Reading a minibinder's interface with a MarR family regulator

The surface this minibinder covers is mostly helical, with small alanine and glycine residues lying among charged side chains. It belongs to a DNA-binding MarR family transcriptional regulator from Microterricola gilva.

Target sequence: MGRMTDSLSIELLVAGHRVARLLDGGLRAVGLSAGEAVLLTALGEGALTMGGIMGTLHIGGSTATSLVTRLERAGLVTKTRNPEDARSYIVEVTDAGRAAGETARAAFGAIDRELGAAGQTAIAGHRSLMARLAALAPALD

Starting binder, 83 residues: SKVFKPFDKLFKDGQQFTPAEALAILAGMVSMVTGKKLNEDEIFDIAEELLKKVPKPYTYKNIKKVAEEWLKKNGSKYPNANQ

A model of the two together, with the target as the first chain:
Amino acid sequence: MGRMTDSLSIELLVAGHRVARLLDGGLRAVGLSAGEAVLLTALGEGALTMGGIMGTLHIGGSTATSLVTRLERAGLVTKTRNPEDARSYIVEVTDAGRAAGETARAAFGAIDRELGAAGQTAIAGHRSLMARLAALAPALD
Amino acid sequence: SKVFKPFDKLFKDGQQFTPAEALAILAGMVSMVTGKKLNEDEIFDIAEELLKKVPKPYTYKNIKKVAEEWLKKNGSKYPNANQ
């Protein structure tokens, strides 16, 4: 544990698992994985192409396709061919997807309220680290 | 009401929820009504108060009944309430 807790990158990877497990209760109500919930939250801001999903969520194409396919089968999104580029799809929430996404966003909100109690200095430090991490972003394949 | 109709098919008949799950559903329902007029904390505060009124067991039927009563009393404040 000492060496792991001394590594910011390892800590961030483990933190993702901790958040996903904390979300299980709220996400279970709507039958969503954490990845699906993040995707629905992103789509709540508007339709995205498959490339837009990959960039926004920082995930690969096979992962994005898997998430979209599961959400489509559940009736939570629709996938249509992009009229500007027939090789890509536009993904949009359905009415049910919007309702599921708002429920999932509340589950994130519960965690965010608990983390916010750490205070604004802690939040600012976290955001500074995230900005530095974003500057390192590798090319997605 | 129409604003809550999208929730009707998300849940299995008779499914029972923990308090945390019921709170998430209520917060989602409140958010659909209020849109961006309320921030996350305000939405959560309303959802927490509504949860206190939900009779046990926490089923979608019991949750929706409380949300509908709240909508009837408060919906005129929000543009999405009649959609």

Every gain, loss or lack of change described here is a computed estimate, as is every structure, and nothing is measured. Each trial makes one or two substitutions in the parent, the best design so far.

What does F7P/K36S do, changing the binder's first helix and a loop? It is expected to hurt badly. In the parent, F7 rests on target A99 and K36 has no lasting partner, while the variant cannot be placed reliably on the target. Proline removes the aromatic ring and may distort the helix, though the two substitutions cannot be judged separately.

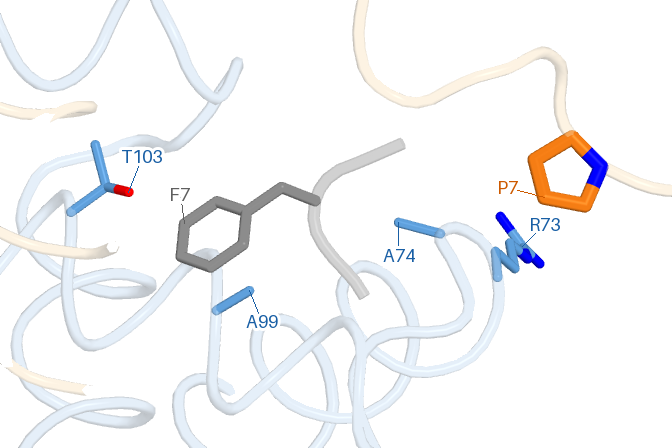
F7P is overlaid on the parent's pose near target A99 and T103, with the old side chain gray, the new one orange and target residues blue. Only one of the repeated predictions is pictured each time, with dashes for its possible hydrogen bonds; the text goes by what most predictions agree on, which may be fewer bonds.

What about F7M/A24Q, which also alters the second helix? This pair is expected to hurt greatly too, and its binding position is uncertain. Binder A24 only grazes target T103 and A106, so a long, polar glutamine may fit poorly there, but losing the F7 ring could also be responsible.

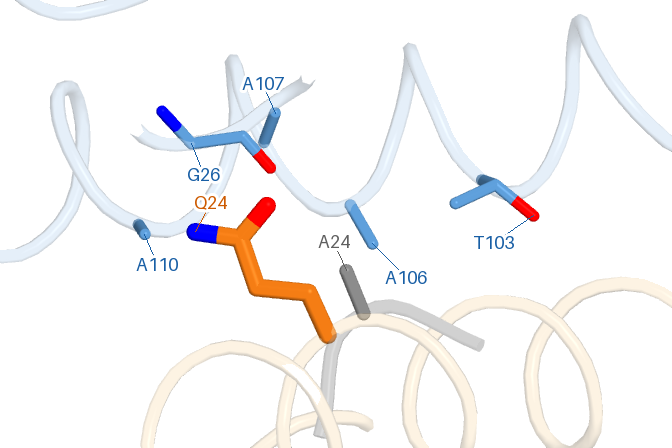
A24Q is shown with target T103, A106 and A107.

How does F7L fare on its own? It is expected to hurt severely. Leucine is still hydrophobic, yet no dependable arrangement of the complex emerges. This suggests that the broad, flat ring matters, either against target A99 or within the binder's own fold.

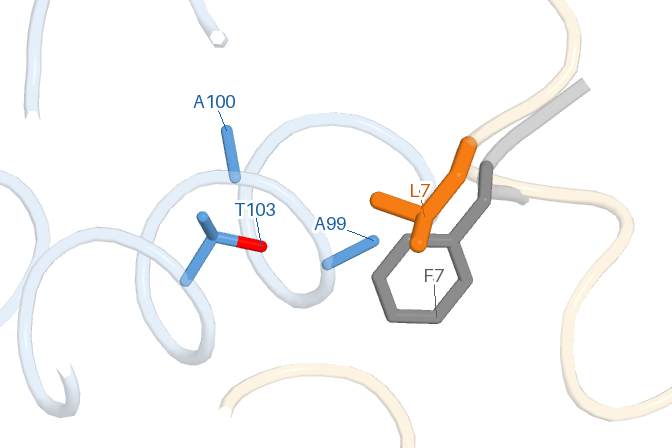
F7L is shown with target A99, A100 and T103.

What follows from E48G, in the third helix? Glycine is expected to hurt a great deal. The parent's E48 forms a salt bridge with target R113, whereas the variant has no clear docking position. Glycine both removes the charge and tends to loosen helices, and either could contribute.

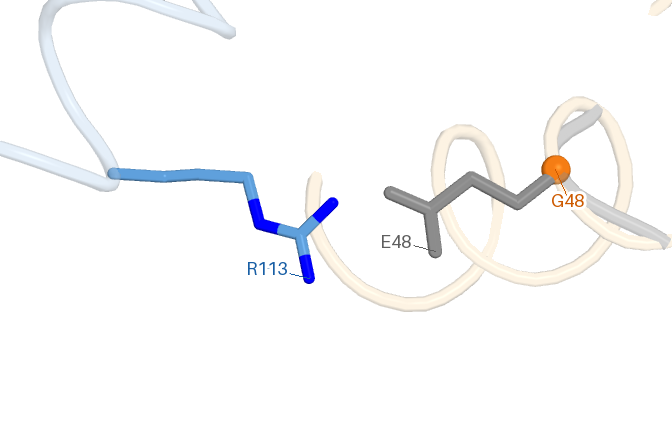
E48G is overlaid on the parent's pose beside target R113.

And E40I, earlier in that helix? It is expected to make little difference, so the starting design remains the parent. The side chain trades contact with target R105 for G109 and R113. Binder M32 gains target A99, but binder D45 loses its salt bridge to R113, and these changes may offset each other.

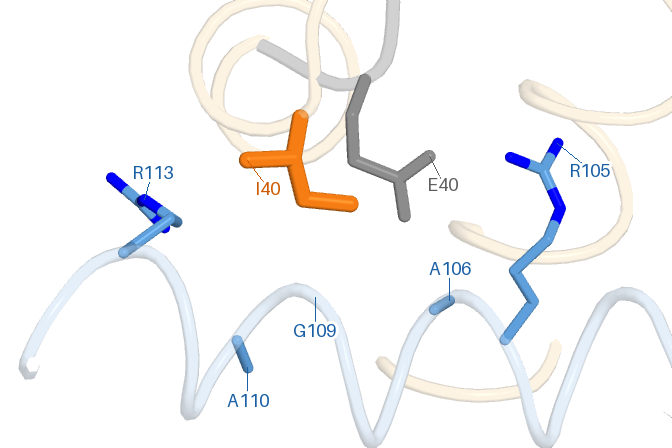
E40I is shown with target R105, G109 and R113.

What happens with A24V, in the second helix? Valine is expected to help, and this design becomes the parent. Where alanine hardly reaches, valine sits against target T103, A106 and A107, plausibly filling a small gap with nonpolar surface. Binder M32 also gains target A99, and binder E40 gains target G109 and R113, although the bridge from binder D45 is lost.

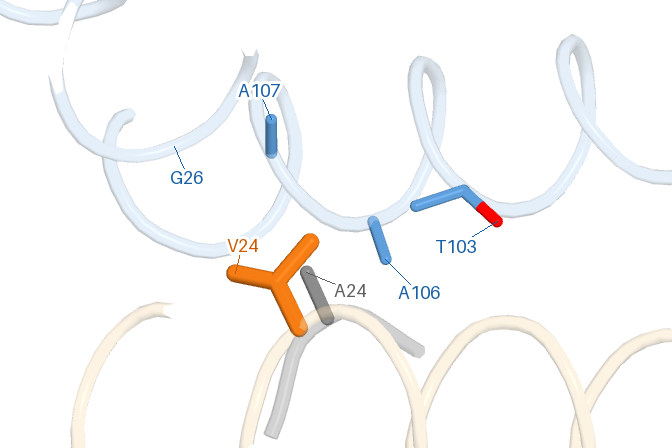
A24V is shown with target T103, A106 and A107.

How does E21A/V24A compare with this parent? It is expected to hurt heavily, and the binder's placement becomes unreliable. The pair gives up valine's contacts and removes the acid that pairs with target R28. Since the starting design docks with alanine at position 24, losing E21 probably contributes, though it is not tested alone.

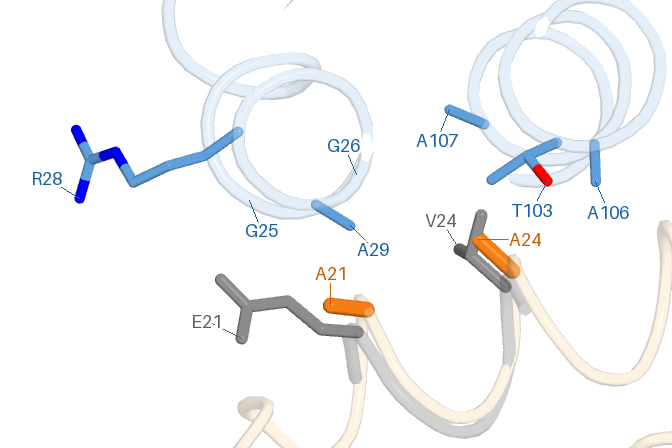
E21A/V24A is shown with target R28, A29, T103 and A106.

What does one added hydroxyl do in F44Y? It is expected to hurt sharply. On the binder's third helix, F44 lies across target A106, G109, A110 and R113, but tyrosine yields no trustworthy complex. The hydroxyl may lack room or a hydrogen-bond partner on this largely nonpolar patch.

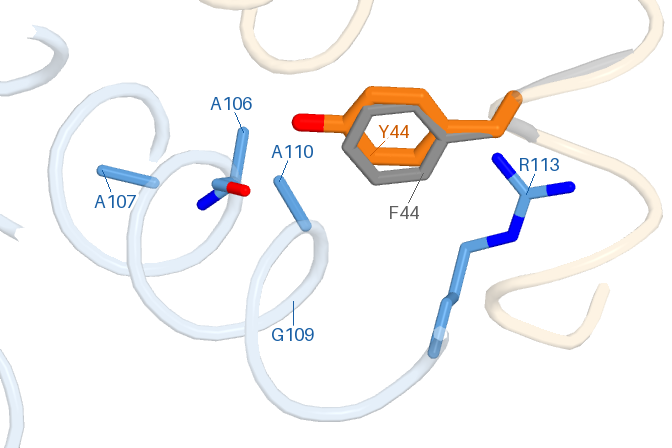
F44Y is overlaid on the parent's pose near target A106, G109, A110 and R113.

What comes of M32F, in the second helix? The substitution is expected to help and is carried forward. Phenylalanine touches the same target residues as methionine, R98, A99 and E102, and its rigid ring may cover them more snugly. Elsewhere, binder K9 now meets target A96, and binder K36 forms a salt bridge with target E45.

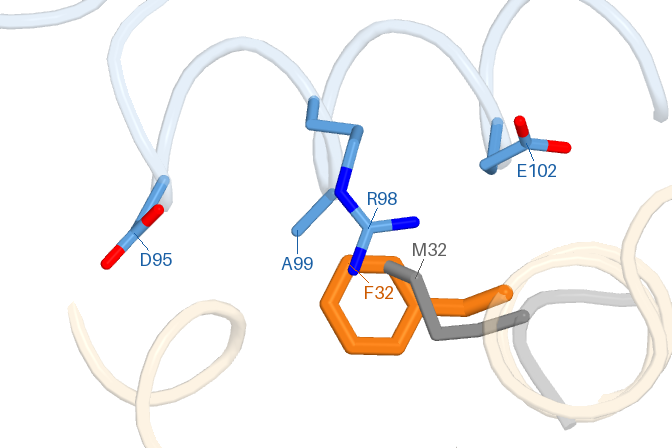
M32F is shown with target R98, A99 and E102.

Where does F17Y/E40R lead? Together these are expected to help, and both enter the parent. Binder loop position 17 touches target A29 with either ring. Binder E40 sits near a like charge, target D112, whereas R40 contacts that residue and keeps G109 and R113. Relief of repulsion is a plausible reason, despite a lost bridge from binder D41 to target R113, but neither substitution is isolated.

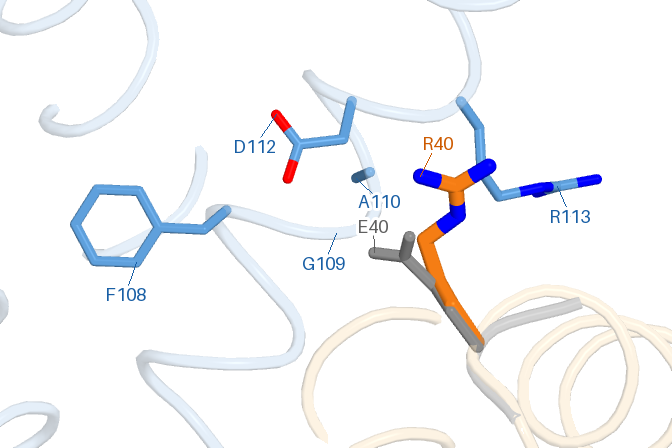
E40R is shown with target G109, D112 and R113.

What does F7M do by itself? It is expected to hurt. Methionine keeps the contact with target A99, but binder K9 comes away from target A96. A flexible chain may support the first helix less well than a ring does.

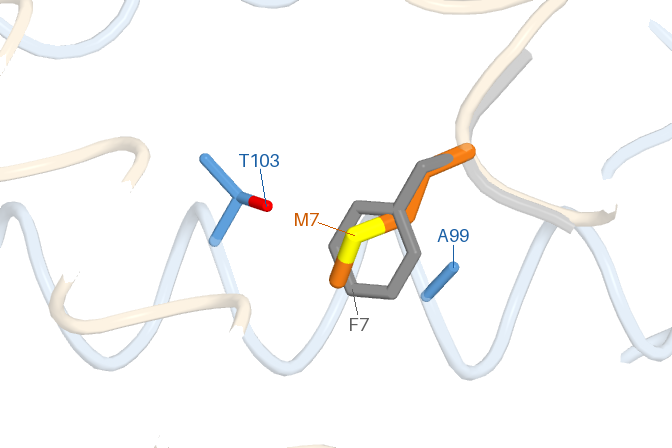
F7M is shown with target A99 and T103.

How about E48M? Methionine here is expected to hurt greatly. The salt bridge to target R113 gives way to a glancing touch, and it is not enough that binder D41 pairs with R113 and binder E21 gains target A29. Because methionine suits helices, this result and E48G together point to a need for the negative charge.

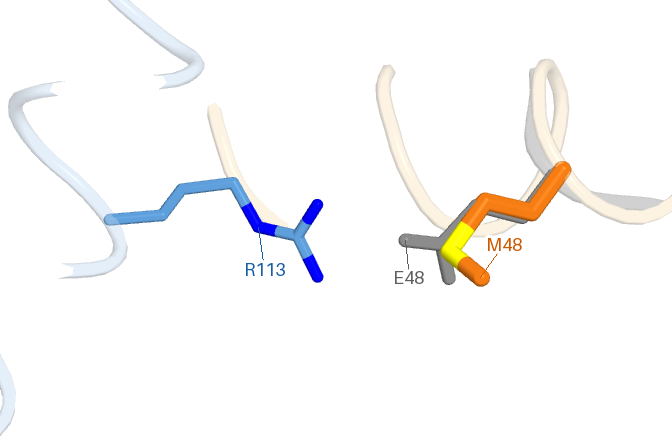
E48M is shown with target R113.

What is the effect of K9F/S31A, across the first two helices? The pair is expected to hurt severely, leaving no settled binding position. It replaces the lysine lying against target A96 with a bulky ring and removes the serine hydroxyl that hydrogen-bonds to target E102. Either change could be the cause.

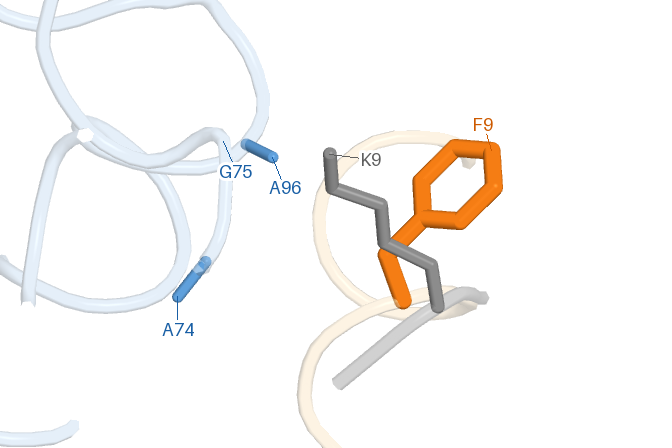
K9F is overlaid on the parent's pose near target A74, G75 and A96.

What if two rings become branched chains, in F7V/F44L? That is expected to hurt. V7 scarcely reaches target A99, and L44 keeps R113 but loses A106, G109 and A110. Binder K9 also leaves target A96. Added contacts from binder S31 and D45 apparently do not repay the reduced coverage.

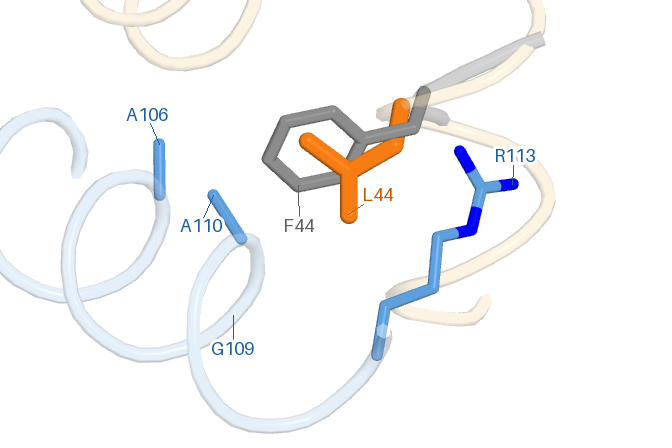
F44L is shown with target A106, G109, A110 and R113.

How does the first helix take L10Y? Tyrosine is expected to hurt badly. Leucine rests on target A99 and A100, while tyrosine instead meets V30, L76 and A96, and binder K9 loses its hold on A96. The larger, more polar side chain may be unable to fit leucine's place.

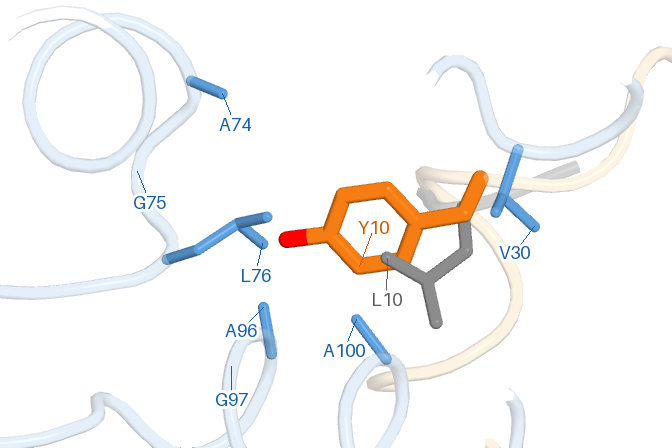
L10Y is shown with target V30, L76, A96 and A100.

What about P6K/K36H, in the first helix and a loop? These substitutions are expected to hurt. K6 touches target D95 as proline does, but brings a positive charge close to target R98, while H36 loses the salt bridge to target E45. Both changes look electrostatically unfavorable, and their shares are unknown.

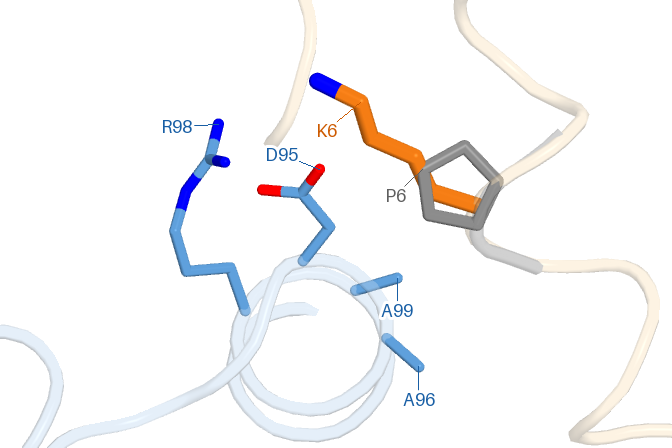
P6K is shown with target D95 and R98.

What does F7Q/F44W bring? It is expected to hurt a great deal, even with new contacts from binder E21 and D41. Q7 still meets target A99, and W44 keeps A106, A110 and R113, losing only G109. The contacts alone do not explain so large a drop, though glutamine's polarity or tryptophan's bulk might.

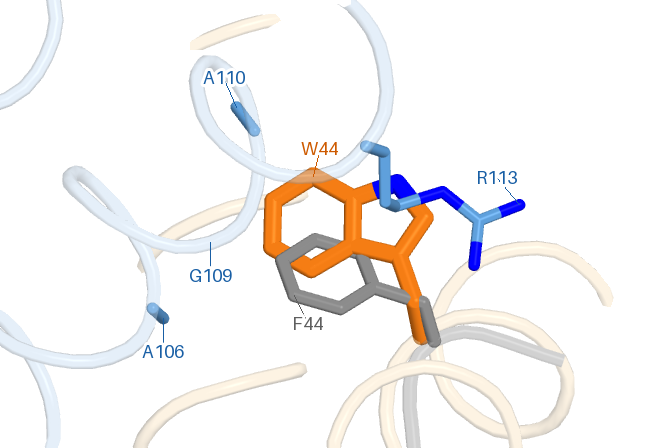
F44W is shown with target A106, G109, A110 and R113.

And methionine at both positions, F7M/F44M? This is expected to hurt heavily. M7 stays on target A99, but M44 retains only A110. Binder R40 loses target R113, although binder D45 gains a bridge to it. The drop exceeds that of F7M alone in the same parent, suggesting that the ring at 44 matters in its own right.

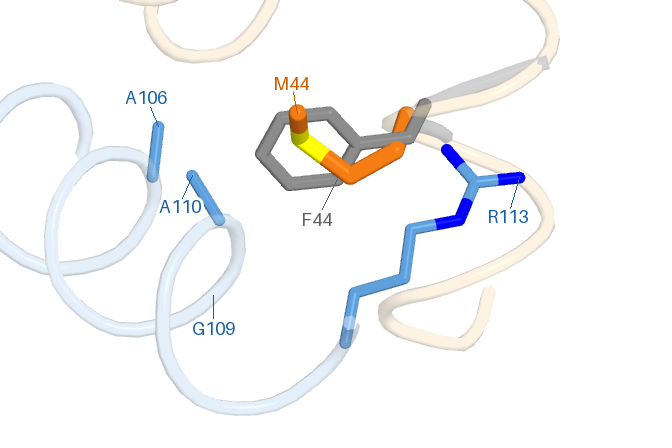
F44M is shown with target A106, G109, A110 and R113.

What happens when G28Q adds a side chain to the second helix? It is expected to hurt sharply. Glycine lies just within reach of target E102, T103 and A106, and with glutamine the binder cannot be positioned with confidence. The helices may approach too closely here to admit a long side chain.

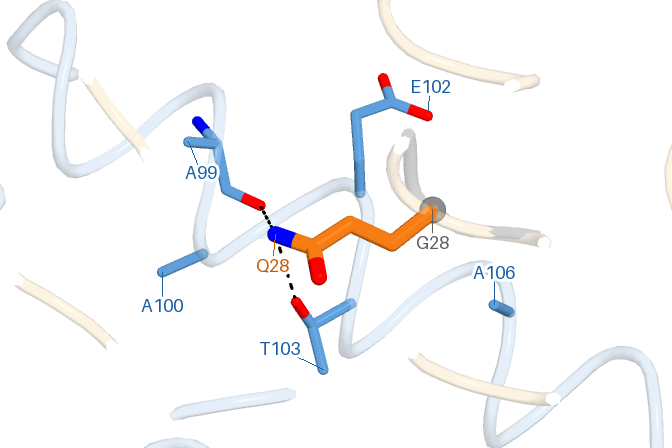
G28Q is shown with target E102, T103 and A106.

The best design carries F17Y/A24V/M32F/E40R. It is predicted to be far better than the start, with a confidently modelled interface.

Its sequence: SKVFKPFDKLFKDGQQYTPAEALVILAGMVSFVTGKKLNRDEIFDIAEELLKKVPKPYTYKNIKKVAEEWLKKNGSKYPNANQ

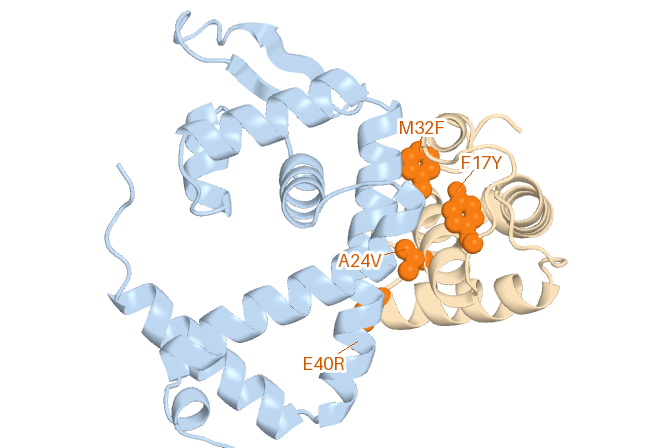
The final complex is shown with the target pale blue, the binder pale orange and the side chains of F17Y/A24V/M32F/E40R as orange spheres.

Against this target, the predictions favor closely fitted nonpolar side chains over the alanine-rich surface. Binder F7, L10 and F32 gather around target A99, binder V24 meets target A106 and A107, and binder F44 spans target A106, G109, A110 and R113. Binder F11, Y17 and I25 cover target A29, though none is tested alone.

Around that core, they favor complementary polar partners, most clearly binder E48 with target R113. The evidence comes from paired substitutions for binder E21 with target R28, binder S31 with target E102, binder K36 with target E45, and binder R40 beside target D112. They argue against replacing the binder's phenylalanine at 7 or 44, even with a close relative, and against tyrosine at 10, a long side chain at 28 or loss of the acid at 48.